Shaping a nanobody against a PIN family toxin

The starting design was a nanobody modelled against a putative PIN family toxin from a toxin-antitoxin system of Gammaproteobacteria. All structures and binding effects here were computed, not measured, and may be mistaken.

Target sequence: MRVFLDTNVWLAARFGRGLCAELLELLVANEAELLVDAQVLSEFRRIAANKFGVPEPVLRKAERFFAEFVTLVPSAPRPLAGVADPDDAPIVAAALAASADLFVTGDKALIALGAVETMPIVEPRAAYLRLRGLA

Starting nanobody: EVQLLESGGGEVQPGGSLRLSCAASGFTVSNNATSWYRQAPGKQREWVSTILKSGVTFYAESVKGRFTISRDNAKNTLYLQMSSLRAEDTAVYYCAATRRDSRTGRKKLYWGQGTLVTVKP

This is the structural model for those sequences.
Amino acid sequence: MRVFLDTNVWLAARFGRGLCAELLELLVANEAELLVDAQVLSEFRRIAANKFGVPEPVLRKAERFFAEFVTLVPSAPRPLAGVADPDDAPIVAAALAASADLFVTGDKALIALGAVETMPIVEPRAAYLRLRGLA
Amino acid sequence: EVQLLESGGGEVQPGGSLRLSCAASGFTVSNNATSWYRQAPGKQREWVSTILKSGVTFYAESVKGRFTISRDNAKNTLYLQMSSLRAEDTAVYYCAATRRDSRTGRKKLYWGQGTLVTVKP
């Protein structure tokens, strides 16, 4: 299963102790192929350093995790019906082009679409429960 | 070429059941993520359900517990079992599938023609 996590899900998973951290552990344990594009990586580093003040050694450890366990996929920008935000469309398009099976986000506008084409867009709890077989 | 052909729509009383079918040709249903959408009069097309290649299923909150997506690989057919139908389920129902273009590697989205489901008041 190929799973694309957006920036805020990655931040919560790597630096939090809540549901997103549990979701990431479940994905790794089930050998899911984790996908990321350059825009998500850039946003992750910027936000972690600038808004959350994550120390450089901790940030480097997170980046080693990306290098070892996460697949970097190429940018493939195109217009997407229903994705109005110009900052979201390139990320969703990269996930589609990489044949992501699932897109996980906390963004309510994206979640409200339910799916783009045949790729479901779900919140972290929905992904977690489905992978656990509980929903 | 790729074709999707919906059937099984019709009129039903509230609380009733219908099974929609989507016969696929030109690709293999089990090798692609496939979805159901619906469009009520005067509203935008909305997502209903998806089944992934892996068989994992997802549902819109408004249909969860009442609708079941499935597929029959031998018939190359996608299904939507609808139960406990309500007036707000009245819509044209569409199946959708993606297939990767082998030359460009890009996914192309295909839609069926739709089948009308009417839940009488």
């Amino acid at each position: 299963m190929r799973v694309f996590l957006d920036t805020n899900v990655w931040l919560a998973a790597r630096f939090g102790r809540g549901l997103c951290a549990e979701l990431l552990e479940l994905l790794v344990a089930n050998e899911a192929e984790l996908l990321v594009d350059a825009q998500v990586l850039s946003e992750f580093r910027r936000i972690a350093a600038n808004k959350f003040g994550v120390p450089e050694p901790v940030l480097r450890k997170a980046e080693r995790f990306f290098a070892e366990f996460v697949t970097l996929v190429p940018s493939a920008p195109r217009p997407l019906a229903g994705v109005a935000d110009p900052d979201d469309a390139p990320i969703v398009a990269a996930a589609l082009a990489a044949s992501a099976d699932l897109f996980v986000t906390g963004d309510k506008a994206l979640i409200a679409l339910g799916a783009v084409e045949t790729m479901p867009i779900v919140e972290p709890r929905a992904a977690y429960l489905r992978l656990r077989g509980l929903a | 070429e790729v074709q999707l052909l919906e059937s099984g729509g019709g009129e039903v009383q509230p609380g009733g059941s219908l099974r929609l079918s989507c016969a696929a040709s030109g690709f293999t249903v089990s090798n692609n993520a496939t979805s159901w959408y619906r469009q009520a009069p005067g509203k935008q097309r909305e997502w209903v359900s998806t089944i992934l290649k892996s068989g994992v299923t997802f549902y819109a909150e408004s249909v969860k517990g009442r609708f079941t997506i499935s597929r029959d690989n031998a018939k190359n057919t996608l299904y939507l079992q609808m139960s406990s139908l309500r007036a707000e389920d009245t819509a044209v129902y569409y199946c959708a599938a993606t297939r990767r273009d082998s030359r460009t590697g890009r996914k192309k989205l295909y839609w069926g023609q739709g089948t009308l489901v009417t839940v009488k008041p």

Residues are numbered sequentially along each chain, not by an antibody scheme. The nanobody's CDR2 made much of the contact: Thr50, Leu52 and Phe58 gathered around target Pro120, a strand residue, while Val56 met target Met1 and the backbone of Thr57 hydrogen-bonded to target Arg130, on a helix. CDR3 lay against the target's loop residues Ser99, Glu117 and Thr118. From the framework, Tyr37 hydrogen-bonded to the backbone of target Glu117, Trp47 covered target Gly114 and Ala115, and Lys64 sat near the like charge of target Arg130.

Trial 1. The first mutation put methionine in place of Thr34, a CDR1 residue that grazed target Thr118. Predicted affinity fell sharply from that of the starting design. The variant could not be placed reliably on the target, so any explanation is an inference, but the longer side chain may have lacked room.

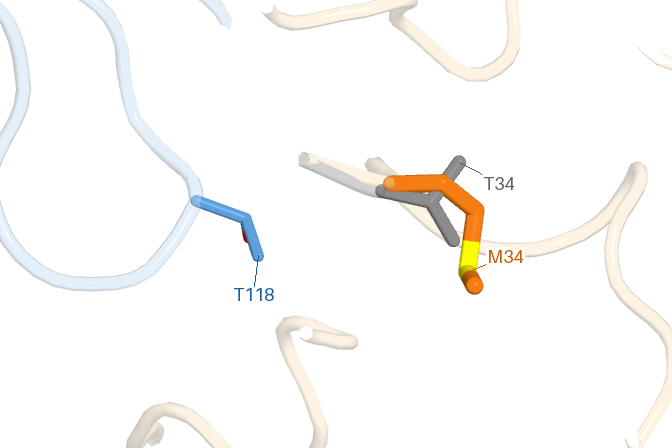
Methionine in place of Thr34 near target Thr118, with the old side chain gray, the new one orange and target residues blue. Each close-up shows one of several predicted models, with close polar atoms joined by dashes; the description keeps to bonds found in a majority of the models.

Trial 2. Histidine went in place of Thr50, which rested against target Pro120. The result was a much poorer predicted binder, with no dependable binding geometry. An imidazole ring may have been too bulky for a spot that threonine already filled.

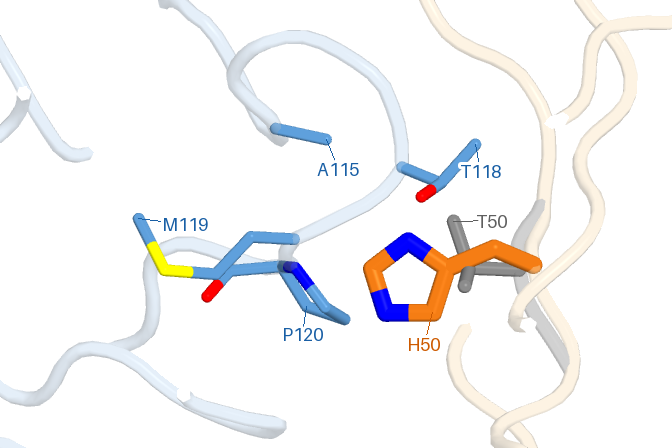
Histidine in place of Thr50, with target Ala115, Thr118, Met119 and Pro120.

Trial 3. This trial combined leucine in place of Phe58 with asparagine in place of Leu109, in CDR3. The phenylalanine had touched target Leu102, Pro120, Val122 and Arg130, and Leu109 had leaned on target Glu117. The pair scored far below the starting design. The new contacts were uncertain, though both mutations removed nonpolar surface that probably helped the packing.

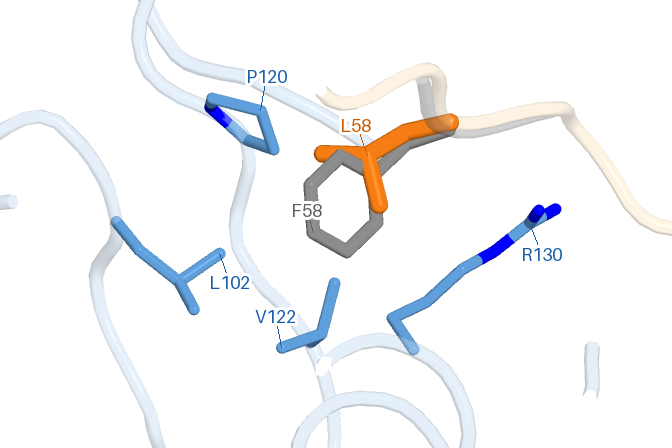
Leucine in place of Phe58, among target Leu102, Pro120, Val122 and Arg130.

Trial 4. Threonine in place of Ala33, a CDR1 residue just brushing target Thr118, came with tyrosine in place of Leu52, which lay against target Asp101 and Pro120. The predicted loss was large, and no convincing complex emerged. Both side chains had grown and gained a hydroxyl, so either could have crowded the interface.

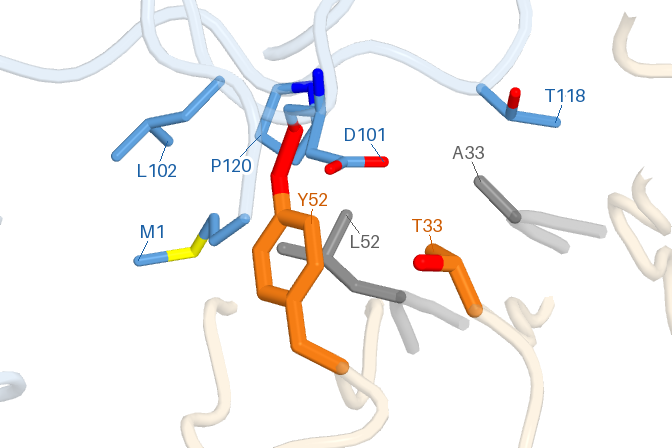
Tyrosine in place of Leu52 and threonine in place of Ala33, near target Asp101, Thr118 and Pro120.

Trial 5. Leucine in place of Phe58 was paired with arginine in place of Tyr59. The old phenylalanine covered the target patch around Val122, while the tyrosine only skimmed target Arg130. Together the mutations were expected to reduce affinity greatly. The binding mode was unresolved; losing the phenyl ring, bringing a positive charge toward Arg130, or both could have been responsible.

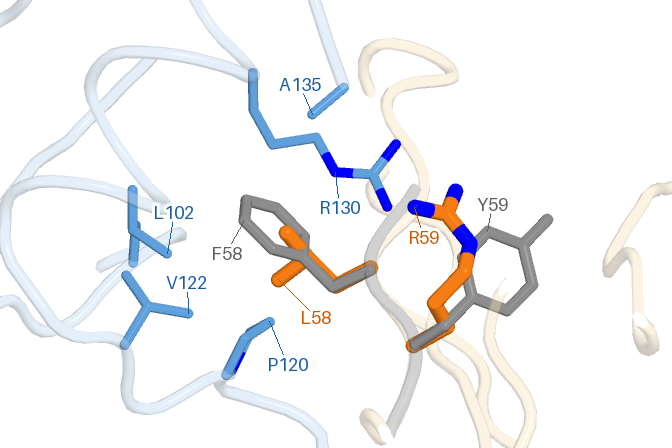
Leucine in place of Phe58 and arginine in place of Tyr59, with target Leu102, Pro120, Val122 and Arg130.

Trial 6. The nanobody received asparagine in place of Ser54, at the fringe of target Met1, and lysine in place of Leu109, which contacted target Glu117. It scored far below the starting design, still the best design so far. Lysine beside glutamate might suggest a salt bridge, but no trustworthy structure supported one, and the two mutations' effects could not be separated.

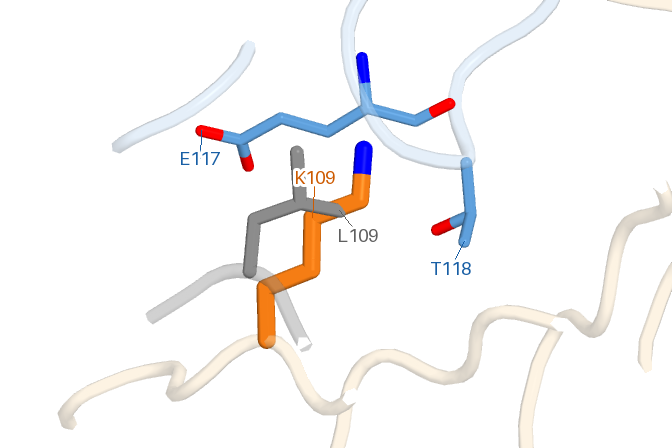
Lysine in place of Leu109, beside target Glu117 and Thr118.

Trial 7. Tryptophan went in place of Tyr59, which skimmed target Arg130, and tyrosine in place of Lys107, a CDR3 residue lying against target Ser99. Predicted affinity rose sharply, and this became the best design so far. Trp59 packed against target Arg130, while Tyr107 both packed against and hydrogen-bonded to target Ser99, which lost its bond to the nanobody's Arg100. Either ring might have offered a broader, firmer surface, and this trial alone could not divide the credit.

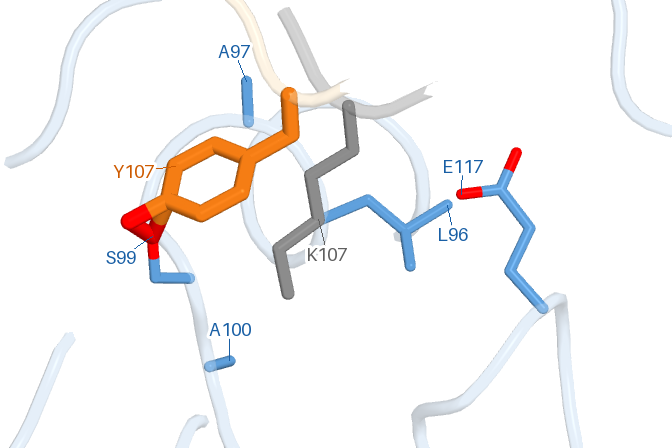
Tyrosine in place of Lys107, with target Leu96, Ala97, Ser99, Ala100 and Glu117.

Trial 8. With Trp59 and Tyr107 carried forward, leucine was put in place of Ala33 and tryptophan in place of Thr98. The alanine had scarcely reached target Thr118, whereas Thr98, in CDR3, pressed against it and hydrogen-bonded to it. This was a far poorer predicted binder, and its position on the target was unclear. Added bulk around Thr118 and the missing threonine hydroxyl were both plausible causes.

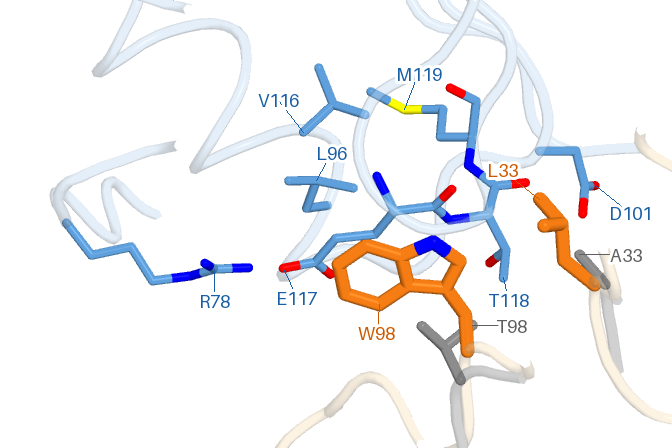
Tryptophan in place of Thr98 and leucine in place of Ala33, near target Asp101, Glu117, Thr118 and Met119.

Trial 9. Glutamine in place of Leu52 was combined with tyrosine in place of Thr57. In the best design so far, the leucine touched target Asp101 and Pro120, and the threonine only grazed target Arg130. The outcome was a large predicted loss. Gln52 stayed against target Asp101 and hydrogen-bonded to its backbone but lost Pro120, while the backbone of Tyr57 bonded to target Arg130. The new hydrogen bonds may have been poor compensation for nonpolar contact with the proline.

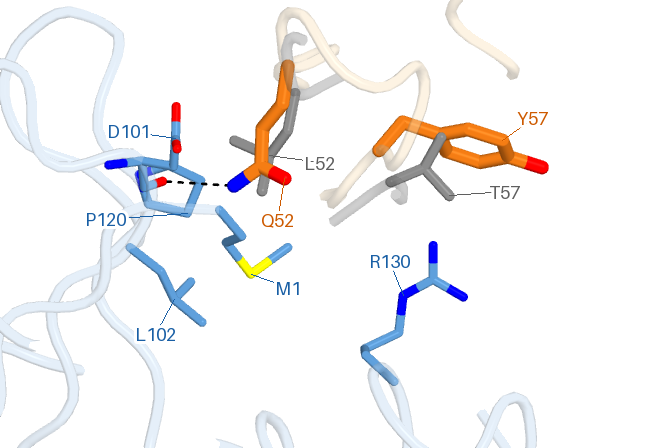
Glutamine in place of Leu52 and tyrosine in place of Thr57, with target Met1, Asp101, Leu102, Pro120 and Arg130.

Trial 10. This variant had methionine in place of Ser54, which lightly touched target Met1, and leucine in place of Tyr107, the packing and hydrogen-bond partner of target Ser99. Predicted affinity fell steeply. No reliable contacts could be read. Removing the aromatic ring was a reasonable suspect, although the methionine could also have contributed.

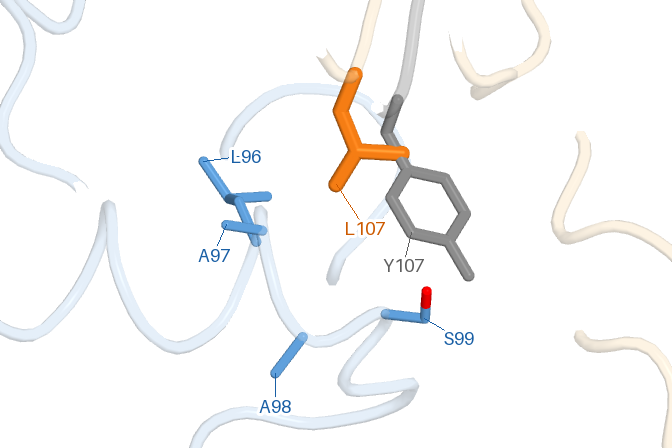
Leucine in place of Tyr107, beside target Leu96, Ala97, Ala98 and Ser99.

Trial 11. A single mutation put methionine in place of Ala33, at the edge of target Thr118. It scored far below the best design so far and gave no settled arrangement on the target. Threonine and leucine here had also accompanied large predicted losses, suggesting that the position had room for little more than a methyl group.

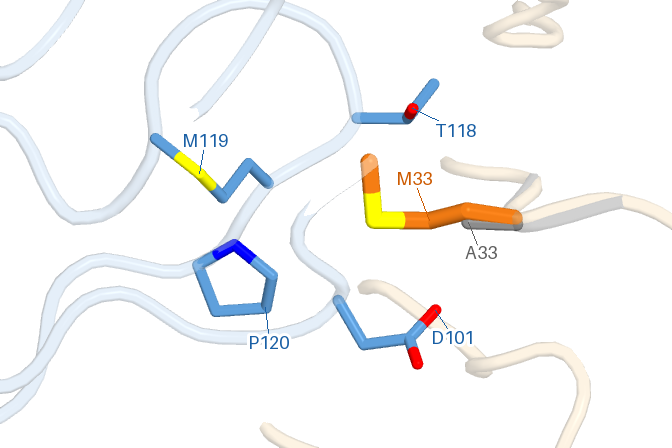
Methionine in place of Ala33, with target Asp101, Thr118, Met119 and Pro120.

Trial 12. Valine went in place of Thr34, a marginal neighbor of target Thr118, and tryptophan in place of Leu52, which sat on target Asp101 and Pro120. The combination was expected to reduce affinity substantially, and the modelled complex was too uncertain to interpret. Valine kept threonine's shape but not its hydroxyl, and tryptophan added considerable bulk; either might have spoiled the fit.

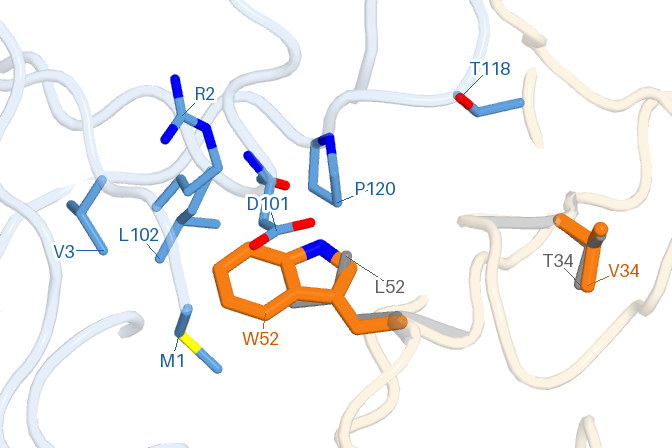
Tryptophan in place of Leu52 and valine in place of Thr34, near target Met1, Asp101, Thr118 and Pro120.

Trial 13. Tyrosine in place of Trp59, which lay against target Arg130, restored the starting residue. Predicted affinity was essentially unchanged, and the best design so far kept tryptophan. Tyr59 made no lasting target contact, but the nanobody's Val56 reached target Arg130 and its Arg100 regained the hydrogen bond to target Ser99. Because this variant differed from the start only by Tyr107, that residue appeared to account for most of the predicted gain in trial 7.

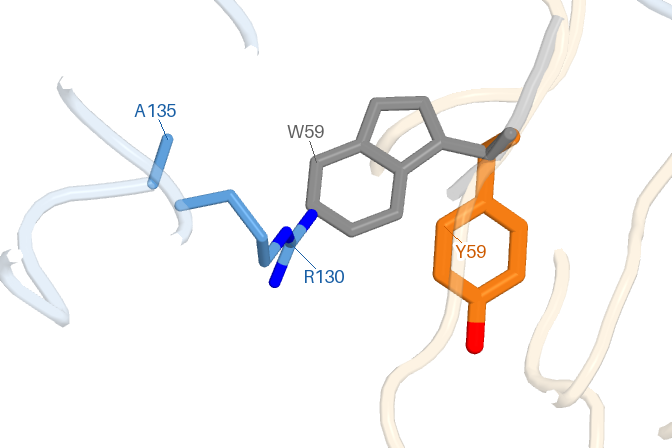
Tyrosine in place of Trp59, with target Arg130 and Ala135.

Trial 14. Valine was put in place of the nanobody's Arg99, a CDR3 residue with no consistent target contact. The variant was a better predicted binder and became the best design so far. Val99 made no regular contact either, and Tyr107 lost its hydrogen bond to target Ser99, so the contacts did not explain the result. An indirect effect on the shape of CDR3 was one possibility.

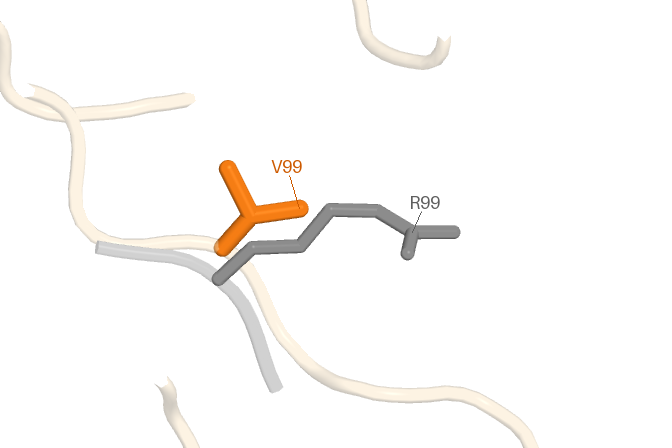
Valine in place of the nanobody's Arg99, with no target residue close enough to be drawn.

Trial 15. The design carrying Val99 received glutamine in place of Leu52, which now touched target Met1, Asp101 and Pro120, and phenylalanine in place of Ala96, a CDR3 residue just within reach of target Thr118. A large predicted loss followed, without a credible placement on the target. Glutamine may have weakened nonpolar packing, as suspected in trial 9, or the phenyl ring may not have fitted.

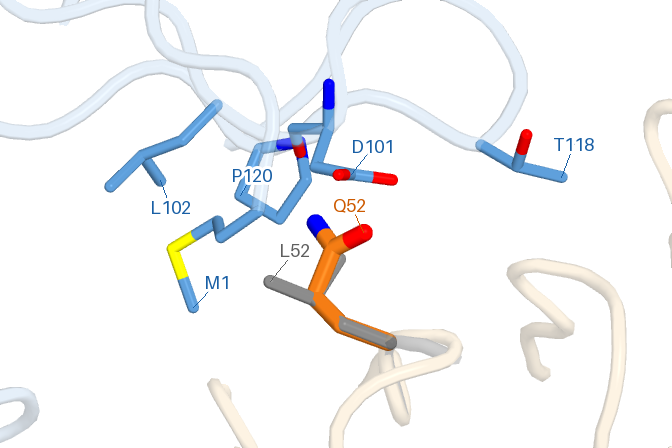
Glutamine in place of Leu52, near target Met1, Asp101, Leu102, Thr118 and Pro120.

Trial 16. Leucine in place of Phe58 was tested alone, replacing the ring that spanned target Leu102, Pro120, Val122 and Arg130. The variant scored far below the best design so far. Its contacts could not be established, but a smaller aliphatic side chain probably could not cover the same patch. This mutation may therefore have been enough to cause the predicted losses in trials 3 and 5.

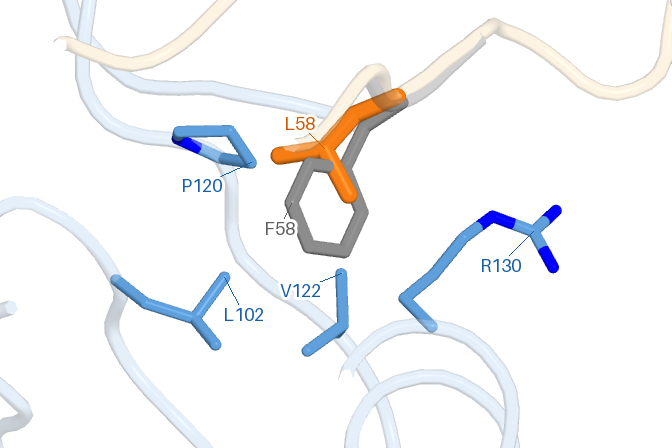
Leucine in place of Phe58, facing target Leu102, Pro120, Val122 and Arg130.

The best design overall came from trial 14 and was a far better predicted binder than the start, with a confidently modelled interface. It carried tryptophan in place of Tyr59, valine in place of Arg99 and tyrosine in place of Lys107.

Final nanobody: EVQLLESGGGEVQPGGSLRLSCAASGFTVSNNATSWYRQAPGKQREWVSTILKSGVTFWAESVKGRFTISRDNAKNTLYLQMSSLRAEDTAVYYCAATVRDSRTGRYKLYWGQGTLVTVKP

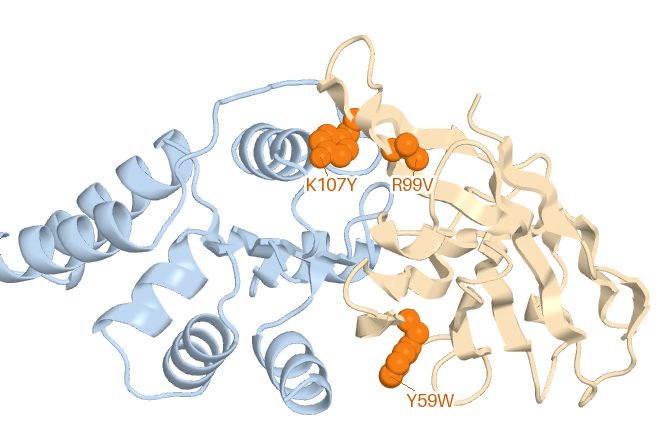
The whole final complex, with the target pale blue, the nanobody pale orange and side chains that differ from the start as orange spheres.

Against this target, the predictions favored close, largely nonpolar packing around its Pro120. On the nanobody, that meant an aromatic phenylalanine at 58, a compact threonine at 50 and probably leucine at 52, although that position was never changed alone. Along the target's loops, they favored the nanobody's Tyr107 on Ser99, apparently more for its ring than its hydrogen bond, and retained its Thr98 on Thr118, Tyr37 and Leu109 on Glu117, and Trp47 over Gly114 and Ala115. Valine was preferred to arginine at nanobody position 99, while tyrosine and tryptophan served about equally at 59.

The predictions argued against larger side chains at nanobody positions 33, 34 and 50, against shrinking Phe58 and, less directly, against trading the packing of Leu52 for polar contacts. Small residues that hardly reached target Thr118 did not necessarily have empty space beside them.